User: The target is the DUF5348 domain-containing protein from Clostridium porci.

Target sequence: MEVQKALTELTFFKKEIEEEILKLQELTYTKDERFLYSNITFIKSDLEYIAESIDYLNKPIVQTGYLHTEDGHIYIDDFLLQAGDCIEVFIDNEWVSVDIFYVRGQLQAEFLTSHLEEGTIPSRIRMTTEEFSLRQ

Starting antibody Fv, numbered sequentially along each chain: VH: EVQLQESGPGLVKPSETLSLTCTVSGDVSRDDRWNWIRQPPGRALEWMGYINYQGLTQYSLSLRSRITISRDTSKNQYSLRLSSVTAADTAMYYCALSNEDYRVLAYWGQGTTVTVSS VL: DIVLTQSPSSLSASVGDRVTITCRASESLYYRSRNYLHWFQQKPGKAPKLLIYLASGLQSGVPSRFSGSGSGTDFTLTISSLQPEDFATYYCQQSYNPPWTFGQGTKLEIK

Folding the sequences together gives this model.
Amino acid sequence: MEVQKALTELTFFKKEIEEEILKLQELTYTKDERFLYSNITFIKSDLEYIAESIDYLNKPIVQTGYLHTEDGHIYIDDFLLQAGDCIEVFIDNEWVSVDIFYVRGQLQAEFLTSHLEEGTIPSRIRMTTEEFSLRQ
Amino acid sequence: EVQLQESGPGLVKPSETLSLTCTVSGDVSRDDRWNWIRQPPGRALEWMGYINYQGLTQYSLSLRSRITISRDTSKNQYSLRLSSVTAADTAMYYCALSNEDYRVLAYWGQGTTVTVSS
Amino acid sequence: DIVLTQSPSSLSASVGDRVTITCRASESLYYRSRNYLHWFQQKPGKAPKLLIYLASGLQSGVPSRFSGSGSGTDFTLTISSLQPEDFATYYCQQSYNPPWTFGQGTKLEIK
Repeated sequence: MEVQKALTELTFFKKEIEEEILKLQELTYTKDERFLYSNITFIKSDLEYIAESIDYLNKPIVQTGYLHTEDGHIYIDDFLLQAGDCIEVFIDNEWVSVDIFYVRGQLQAEFLTSHLEEGTIPSRIRMTTEEFSLRQ
Repeated sequence: EVQLQESGPGLVKPSETLSLTCTVSGDVSRDDRWNWIRQPPGRALEWMGYINYQGLTQYSLSLRSRITISRDTSKNQYSLRLSSVTAADTAMYYCALSNEDYRVLAYWGQGTTVTVSS
Repeated sequence: DIVLTQSPSSLSASVGDRVTITCRASESLYYRSRNYLHWFQQKPGKAPKLLIYLASGLQSGVPSRFSGSGSGTDFTLTISSLQPEDFATYYCQQSYNPPWTFGQGTKLEIK
């Protein structure tokens, strides 16, 4: 199966996942069913994560460029990054996911502390059109 | 199943470099992170850093100036170097695997004690 | 750095007791439908052993008397009926952001 077709099929299946998540919001249980309730609640959390992962892969790439730092800020070209962003960087002929987060009040990119100053790492970020408009 | 084994000198002189190797047996995933964790006697565990499949590292900021984690891709081994050691670096040292997905330290080596003393 | 504060720091209990240990994080550990908080058991001279992952998931091979709960900043490990082999030190650990950090530990002793 081609990977683009697989993503399309997973995207269609996501609607069923979301329907099941809704059904799992109003569970009732007796004290003797606490183990079962806890495990179903954990499964619901995993289903939410799966749905979000499918959504991520469907987001368009809205910015491509080179990752760099300036005055404690991190950018892809002219696009300012913030904590909580997940970006992709191109290293050794592969795209690798990199999280953006705060450490001791300073913005960091996972793995890349020594490379940010060079500005040589091809990078990209995925966002919905709506998310991107809010960052303009 | 995955097993990890630390090896290296148990005694290191102050100001020298502590050097340890972790040998990994079993199948590892591209999504695994290869960690070093230490525990000074009677104290809490301290995460030191990790390295991924491509050789990219993330270090504890307190150790960043002295630590190097590296991987030998041909031998399923990874190593820790900690330079300019003092008595404060005396600890049990563990290697451990975590994955990118859950970010959980699921597999640990047995640990090796390193003493920094003249 | 994210600070994890466990309570109590030590506790004495008898076989058969219900035990609860709490872990409070200095900031939320919640990200994309997951809480990146894990629980470990450590016996003297041994490596830590994973008990609970992502706040509430039970690791394979861990007895069902262990359970985890909580979200955001407040988390709890529960042992429903204490067994002789459960006397150990327990740590919470976060992997929300590097540096990954551990709580100070809770030593559980036989009474």

Model: The structures and binding effects discussed here all come from computation, not from measurement.

User: What does VL R32L do in CDR-L1?

Model: It is computed to be strongly unfavorable, so the starting design remains the incumbent. The arginine only grazes target Y49, E52, S53 and Y56, yet with leucine the antibody can no longer be placed reliably on the target. Such light contacts hardly explain so large a loss, though a long, positive side chain may suit the surroundings of acidic E52 better than a hydrophobic one.

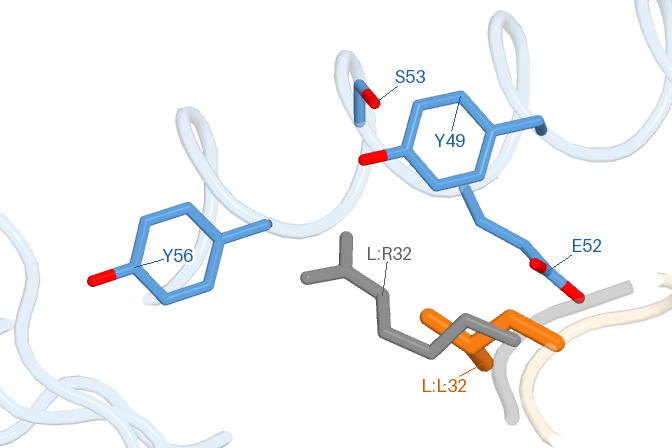
VL R32L beside target Y49, E52, S53 and Y56, with the old side chain gray, the new one orange and target residues blue. Each close-up shows one of several predicted models, with close polar atoms joined by dashes; the text follows the consensus of the predictions, so the two can differ.

User: How about VH Y102R in CDR-H3?

Model: The predicted effect is positive, and this variant becomes the incumbent. Tyrosine and arginine both make only marginal contact with target D46, so no new bond accounts for the gain. A positive charge near that aspartate may provide some attraction at a distance.

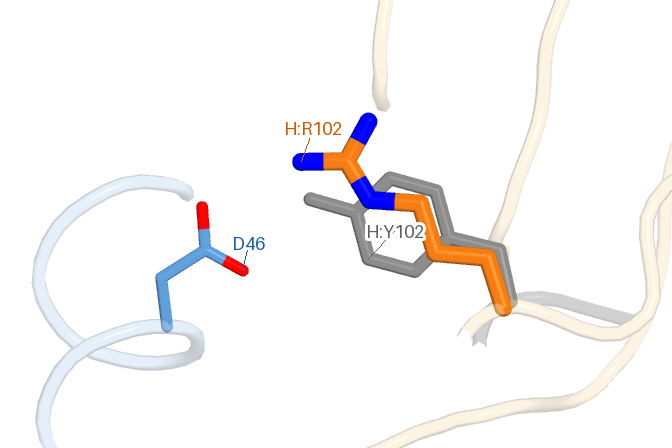
VH Y102R and target D46.

User: What happens with VL P98G in CDR-L3?

Model: That change is computed to be unfavorable and is dropped. Proline rests against target F101, whereas glycine just brushes F101 and V103. Elsewhere, VH Q54 trades its hydrogen bond to the target I91 backbone for one to E94 and a contact with V96, and VH Q58 settles against target F111. Losing the proline ring probably costs both nonpolar contact and loop rigidity.

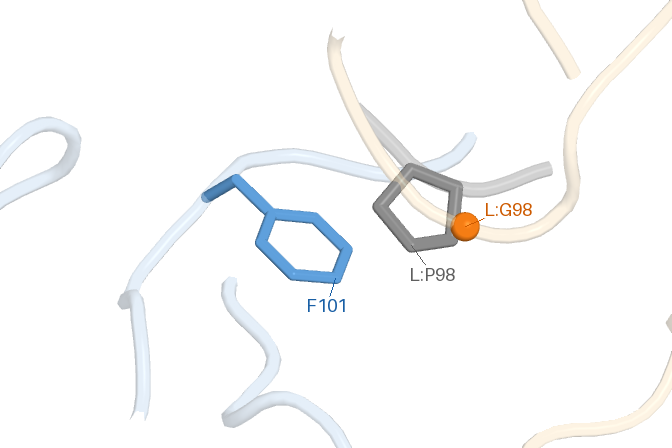
VL P98G and target F101.

User: And VH Y53N together with VL Y31I?

Model: The predicted effect is about neutral, and the incumbent stays. In CDR-H2, VH Y53 hydrogen-bonds to target E94, while in CDR-L1, VL Y31 lightly touches target G84 and C86. Neither replacement keeps a stable contact. Both tyrosines therefore look dispensable, although opposing effects could be hidden within the pair.

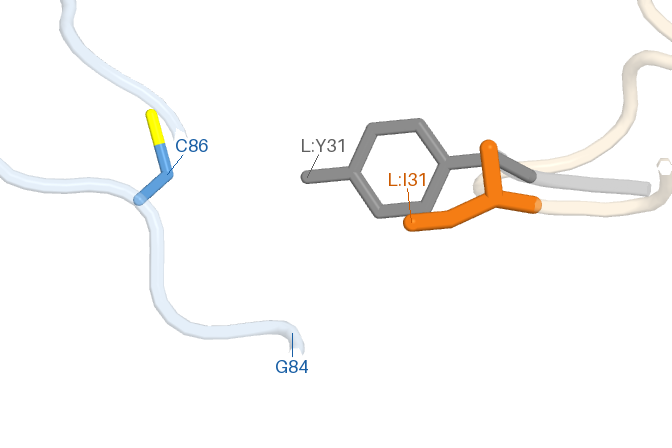
VL Y31I near target G84 and C86.

User: What about VL Y31K with VL Y96I?

Model: Together they are computed to be favorable, and both enter the incumbent. Lysine replaces the faint contact with target G84 and C86 by a salt bridge to target D99, which VH R103 also pairs with in the starting design. VL position 96, in CDR-L3, has no lasting target contact before or after. The new charge pair is the likelier explanation, but neither change is tested alone.

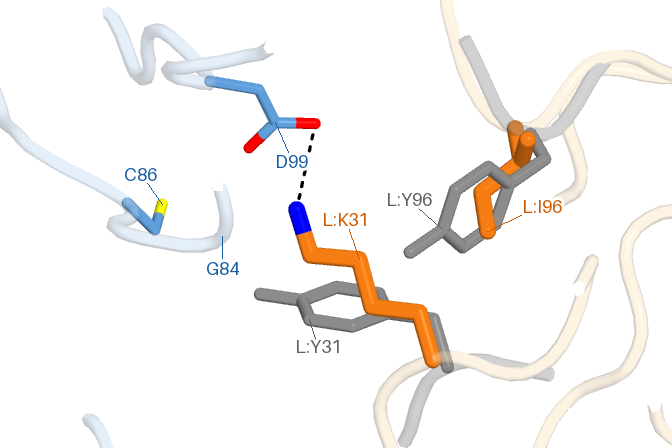
VL Y31K and Y96I, with target G84, C86 and D99.

User: Does VL Y36F in CDR-L1 make a difference?

Model: Hardly any is predicted, so the tyrosine stays. Removing its hydroxyl ends a glancing contact with target Y49, while VH D101 comes to lie against that same residue. The hydroxyl seems to contribute little.

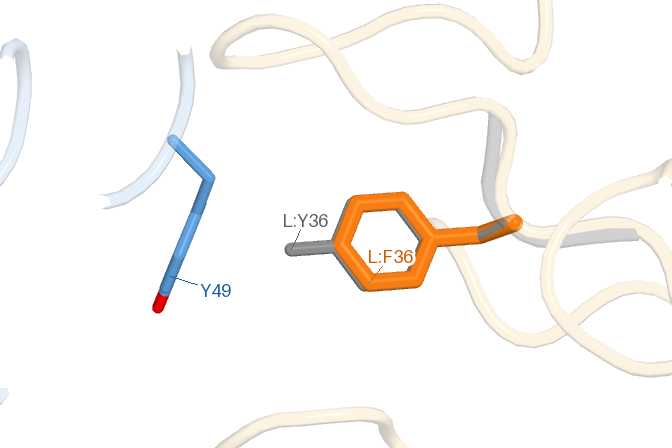
VL Y36F and target Y49.

User: What follows from VH L56D in CDR-H2?

Model: The predicted effect is strongly negative, and leucine is retained. It sits against target I91 and F111, while aspartate keeps only F111. Two hydrogen bonds to the target backbone also disappear, from VH Q54 to I91 and from VH Q58 to F111. A carboxylate is costly to shield from water, and putting one on this hydrophobic patch probably unsettles the neighboring glutamines too.

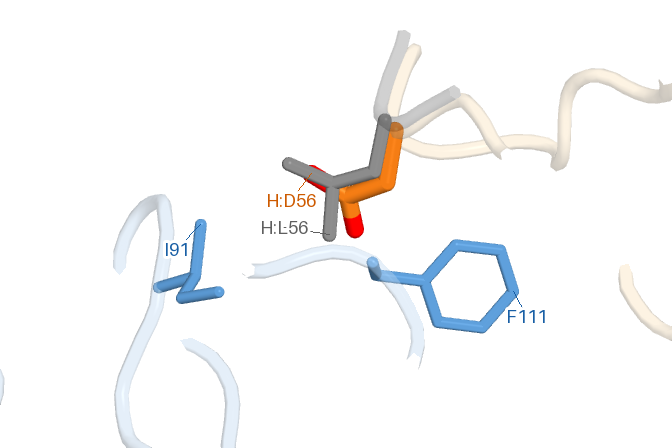
VH L56D with target I91 and F111.

User: How does VL L54I in CDR-L2 fare?

Model: It is computed to be roughly neutral and is not adopted. Both isomers lean on target F42, which suggests that this helical site accepts either shape of aliphatic side chain.

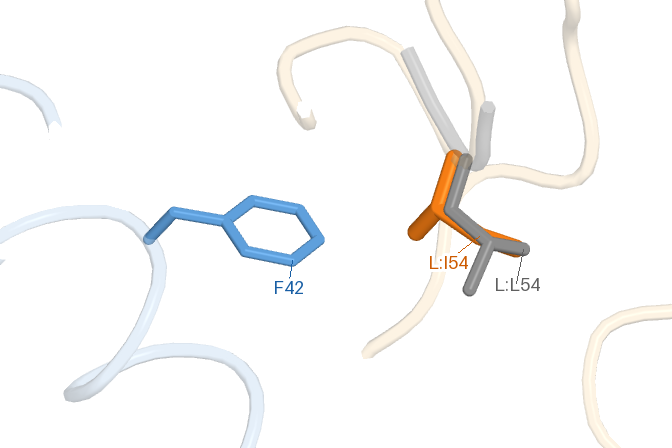
VL L54I and target F42.

User: What if VL P98G is combined with VL P99Y?

Model: The pair has little predicted effect, leaving the incumbent in place. Glycine again loses most of its contact with target F101, and VH Q54 again moves from the target I91 backbone to E94 and V96. However, tyrosine at VL 99 covers both F101 and V103, where proline reaches only V103. Since P98G alone is computed to be unfavorable in an earlier incumbent, the aromatic ring may be making up for the lost packing.

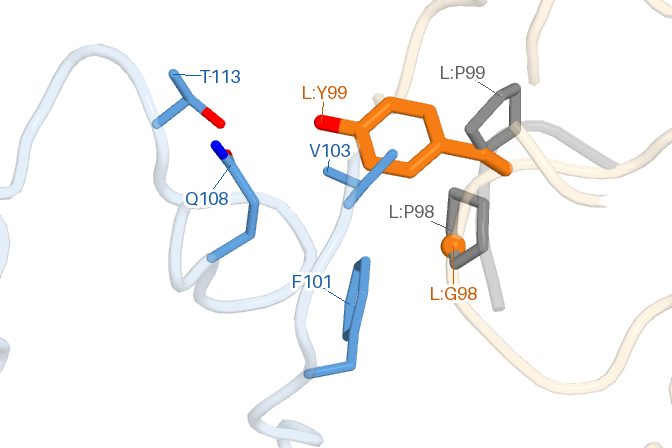
VL P98G and P99Y, with target F101, V103, Q108 and T113.

User: What is the result of VH D101S in CDR-H3?

Model: The prediction is essentially unchanged, and aspartate stays. Its hydrogen bond to target Y49 gives way to a slight touch from serine. That bond apparently adds little, perhaps because water can satisfy the same polar groups.

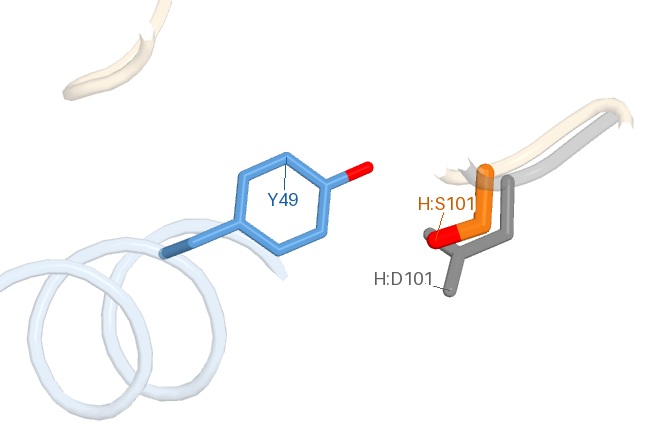
VH D101S and target Y49.

User: And VL S56G with VL P99D?

Model: This variant is computed to be favorable and takes over as the incumbent. In CDR-L2, serine and glycine alike only skim target F42. In CDR-L3, aspartate gives up proline's packing against target V103 and forms a salt bridge with target R104, although VH R33 loses its bridge to target E110. Matching the charge of R104 plausibly drives the gain, but the glycine's share cannot be separated.

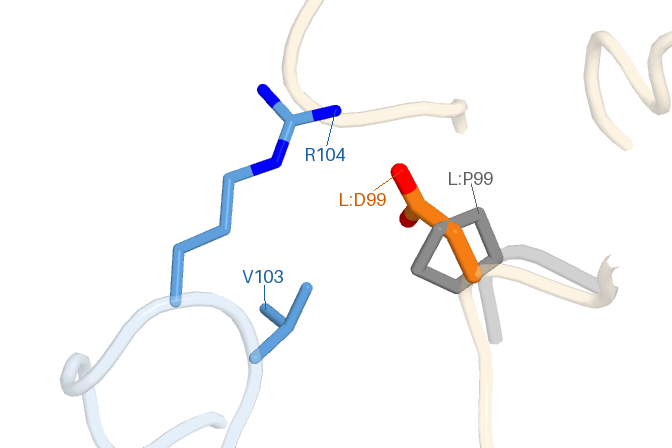
VL P99D with target V103 and R104.

User: What does VL R32K do?

Model: Its predicted effect is close to neutral, so arginine remains. In this incumbent, arginine lies against target Y49 and hydrogen-bonds to S53. Lysine loses that bond but packs against Y49, E52 and S53. Set beside the leucine variant, this suggests that length and positive charge matter more than the particular hydrogen bond.

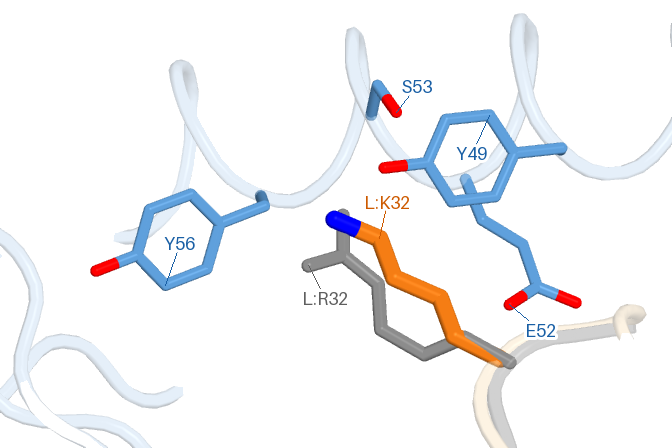
VL R32K with target Y49, E52, S53 and Y56.

User: How about VL R34N, in the same loop?

Model: The predicted effect is negative, and the change is discarded. Arginine lies against target Y49, which the shorter asparagine scarcely reaches. Neighboring VL S33 also loses its backbone hydrogen bond to target S45. The long side chain may help seat CDR-L1 against this helix.

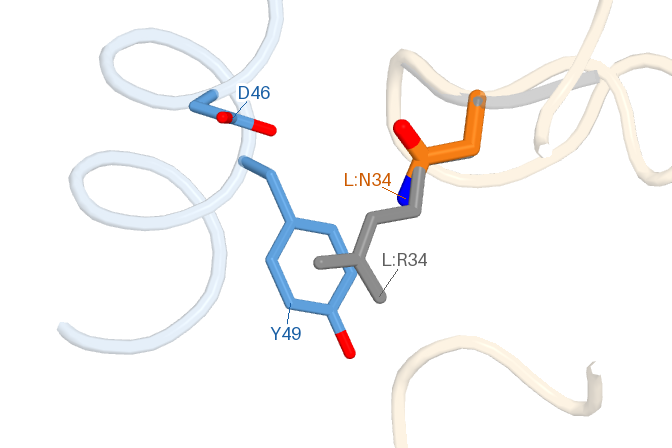
VL R34N with target D46 and Y49.

User: And VL R34G?

Model: Glycine is also computed to be unfavorable, so the incumbent stands. It keeps no stable target contact, and VH Q58 loses its packing against target F111. VH R102 gains a salt bridge to target D46, and VL S33 a backbone hydrogen bond to target E52, but these seem not to compensate. Both replacements at VL 34 give up packing against Y49, making that a likely shared cause.

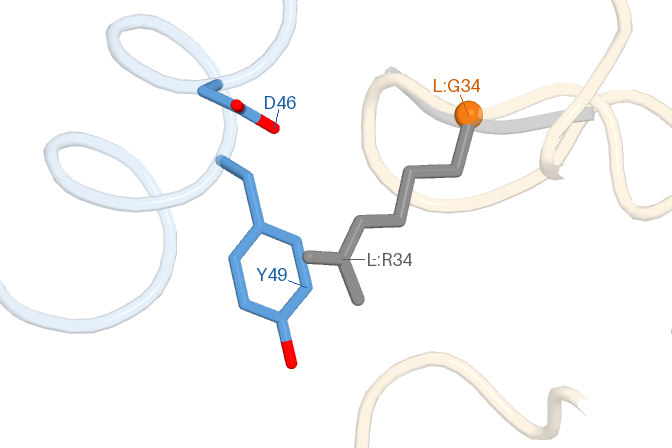
VL R34G with target D46 and Y49.

User: What comes of VL R32T with VL P98M?

Model: The combination has a negative predicted effect and is not kept. Threonine contacts target Y49 and E52 but lacks arginine's charge and its hydrogen bond to S53. Methionine preserves the contact with target F101 and also reaches E110. In addition, VL R18 ends up near target R34, bringing two positive charges together. Losing the charge at VL 32 fits the other variants there, but either change could be responsible.

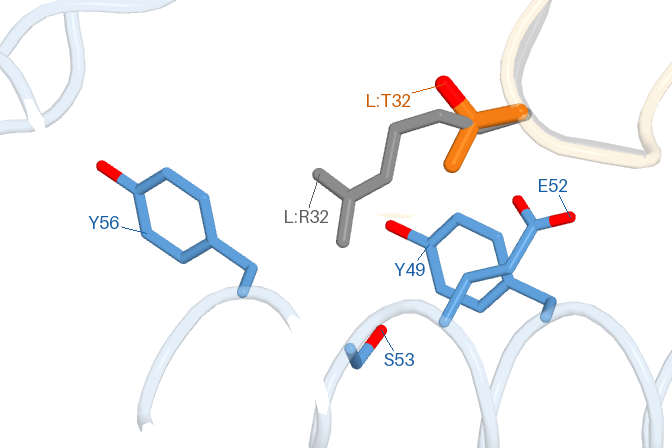
VL R32T with target Y49, E52, S53 and Y56.

User: What about VH R30K with VL Y53L?

Model: The variant is computed to be about level with the incumbent, which stays. In CDR-H1, lysine fails to keep arginine's salt bridge to target E94. In the VL framework, leucine retains little of tyrosine's packing against target F42. Meanwhile, VH R102 bridges to target D46, and VL R18 again approaches the like-charged target R34. The new bridge may offset the losses, or the lost contacts may be minor.

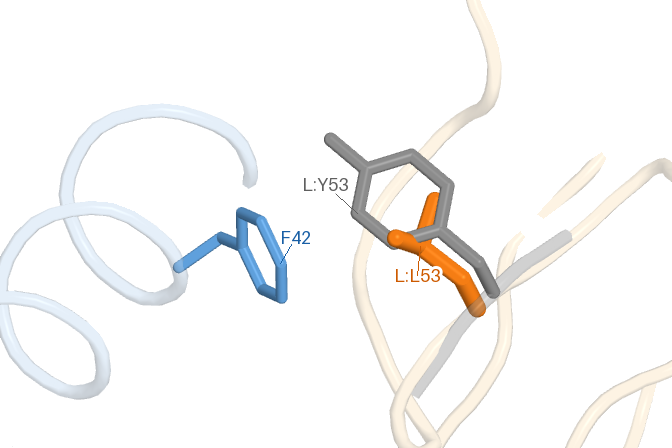
VL Y53L and target F42.

User: Which design is best overall, and what does this target want from a binder?

Model: The best carries VH Y102R and VL Y31K, S56G, Y96I and P99D. Its predicted binding is much better than that of the starting design, and its interface is modelled with confidence.

Final sequences: VH: EVQLQESGPGLVKPSETLSLTCTVSGDVSRDDRWNWIRQPPGRALEWMGYINYQGLTQYSLSLRSRITISRDTSKNQYSLRLSSVTAADTAMYYCALSNEDRRVLAYWGQGTTVTVSS VL: DIVLTQSPSSLSASVGDRVTITCRASESLYKRSRNYLHWFQQKPGKAPKLLIYLAGGLQSGVPSRFSGSGSGTDFTLTISSLQPEDFATYYCQQSINPDWTFGQGTKLEIK

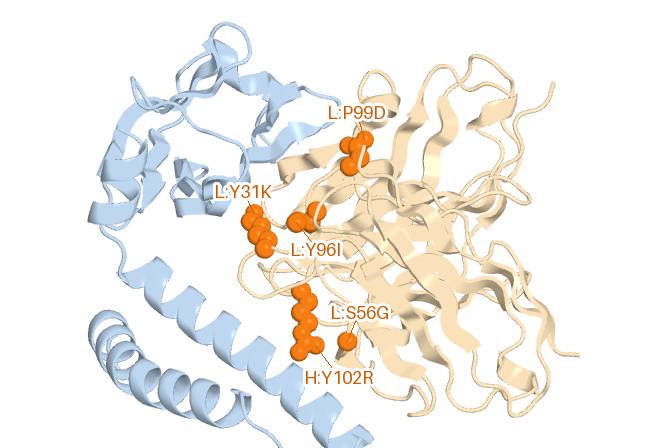
The whole final complex, with the target pale blue, the binder pale orange and the side chains that differ from the start as orange spheres.

The predictions favor hydrophobic packing supported by well-matched charges. At target I91 and F111, they favor a nonpolar side chain such as VH L56, with VH Q54 and Q58 hydrogen-bonding to the target backbone. Target F101 appears to need cover from CDR-L3, which VL P98 supplies. Along the helix bearing target Y49, the favored residues are long and positive: arginine or lysine at VL 32, and arginine at VL 34.

Each predicted gain includes a charge complementary to a nearby target residue: VH R102 near D46, VL K31 at D99 and VL D99 at R104. The last two arrive with partner changes, so their credit is inferred. There seems to be more freedom around target F42 and at VL 36 and VH 101.

The predictions argue most strongly against aspartate at VH 56 and leucine at VL 32. They also disfavor shortening VL R34, or removing VL P98 without otherwise covering target F101.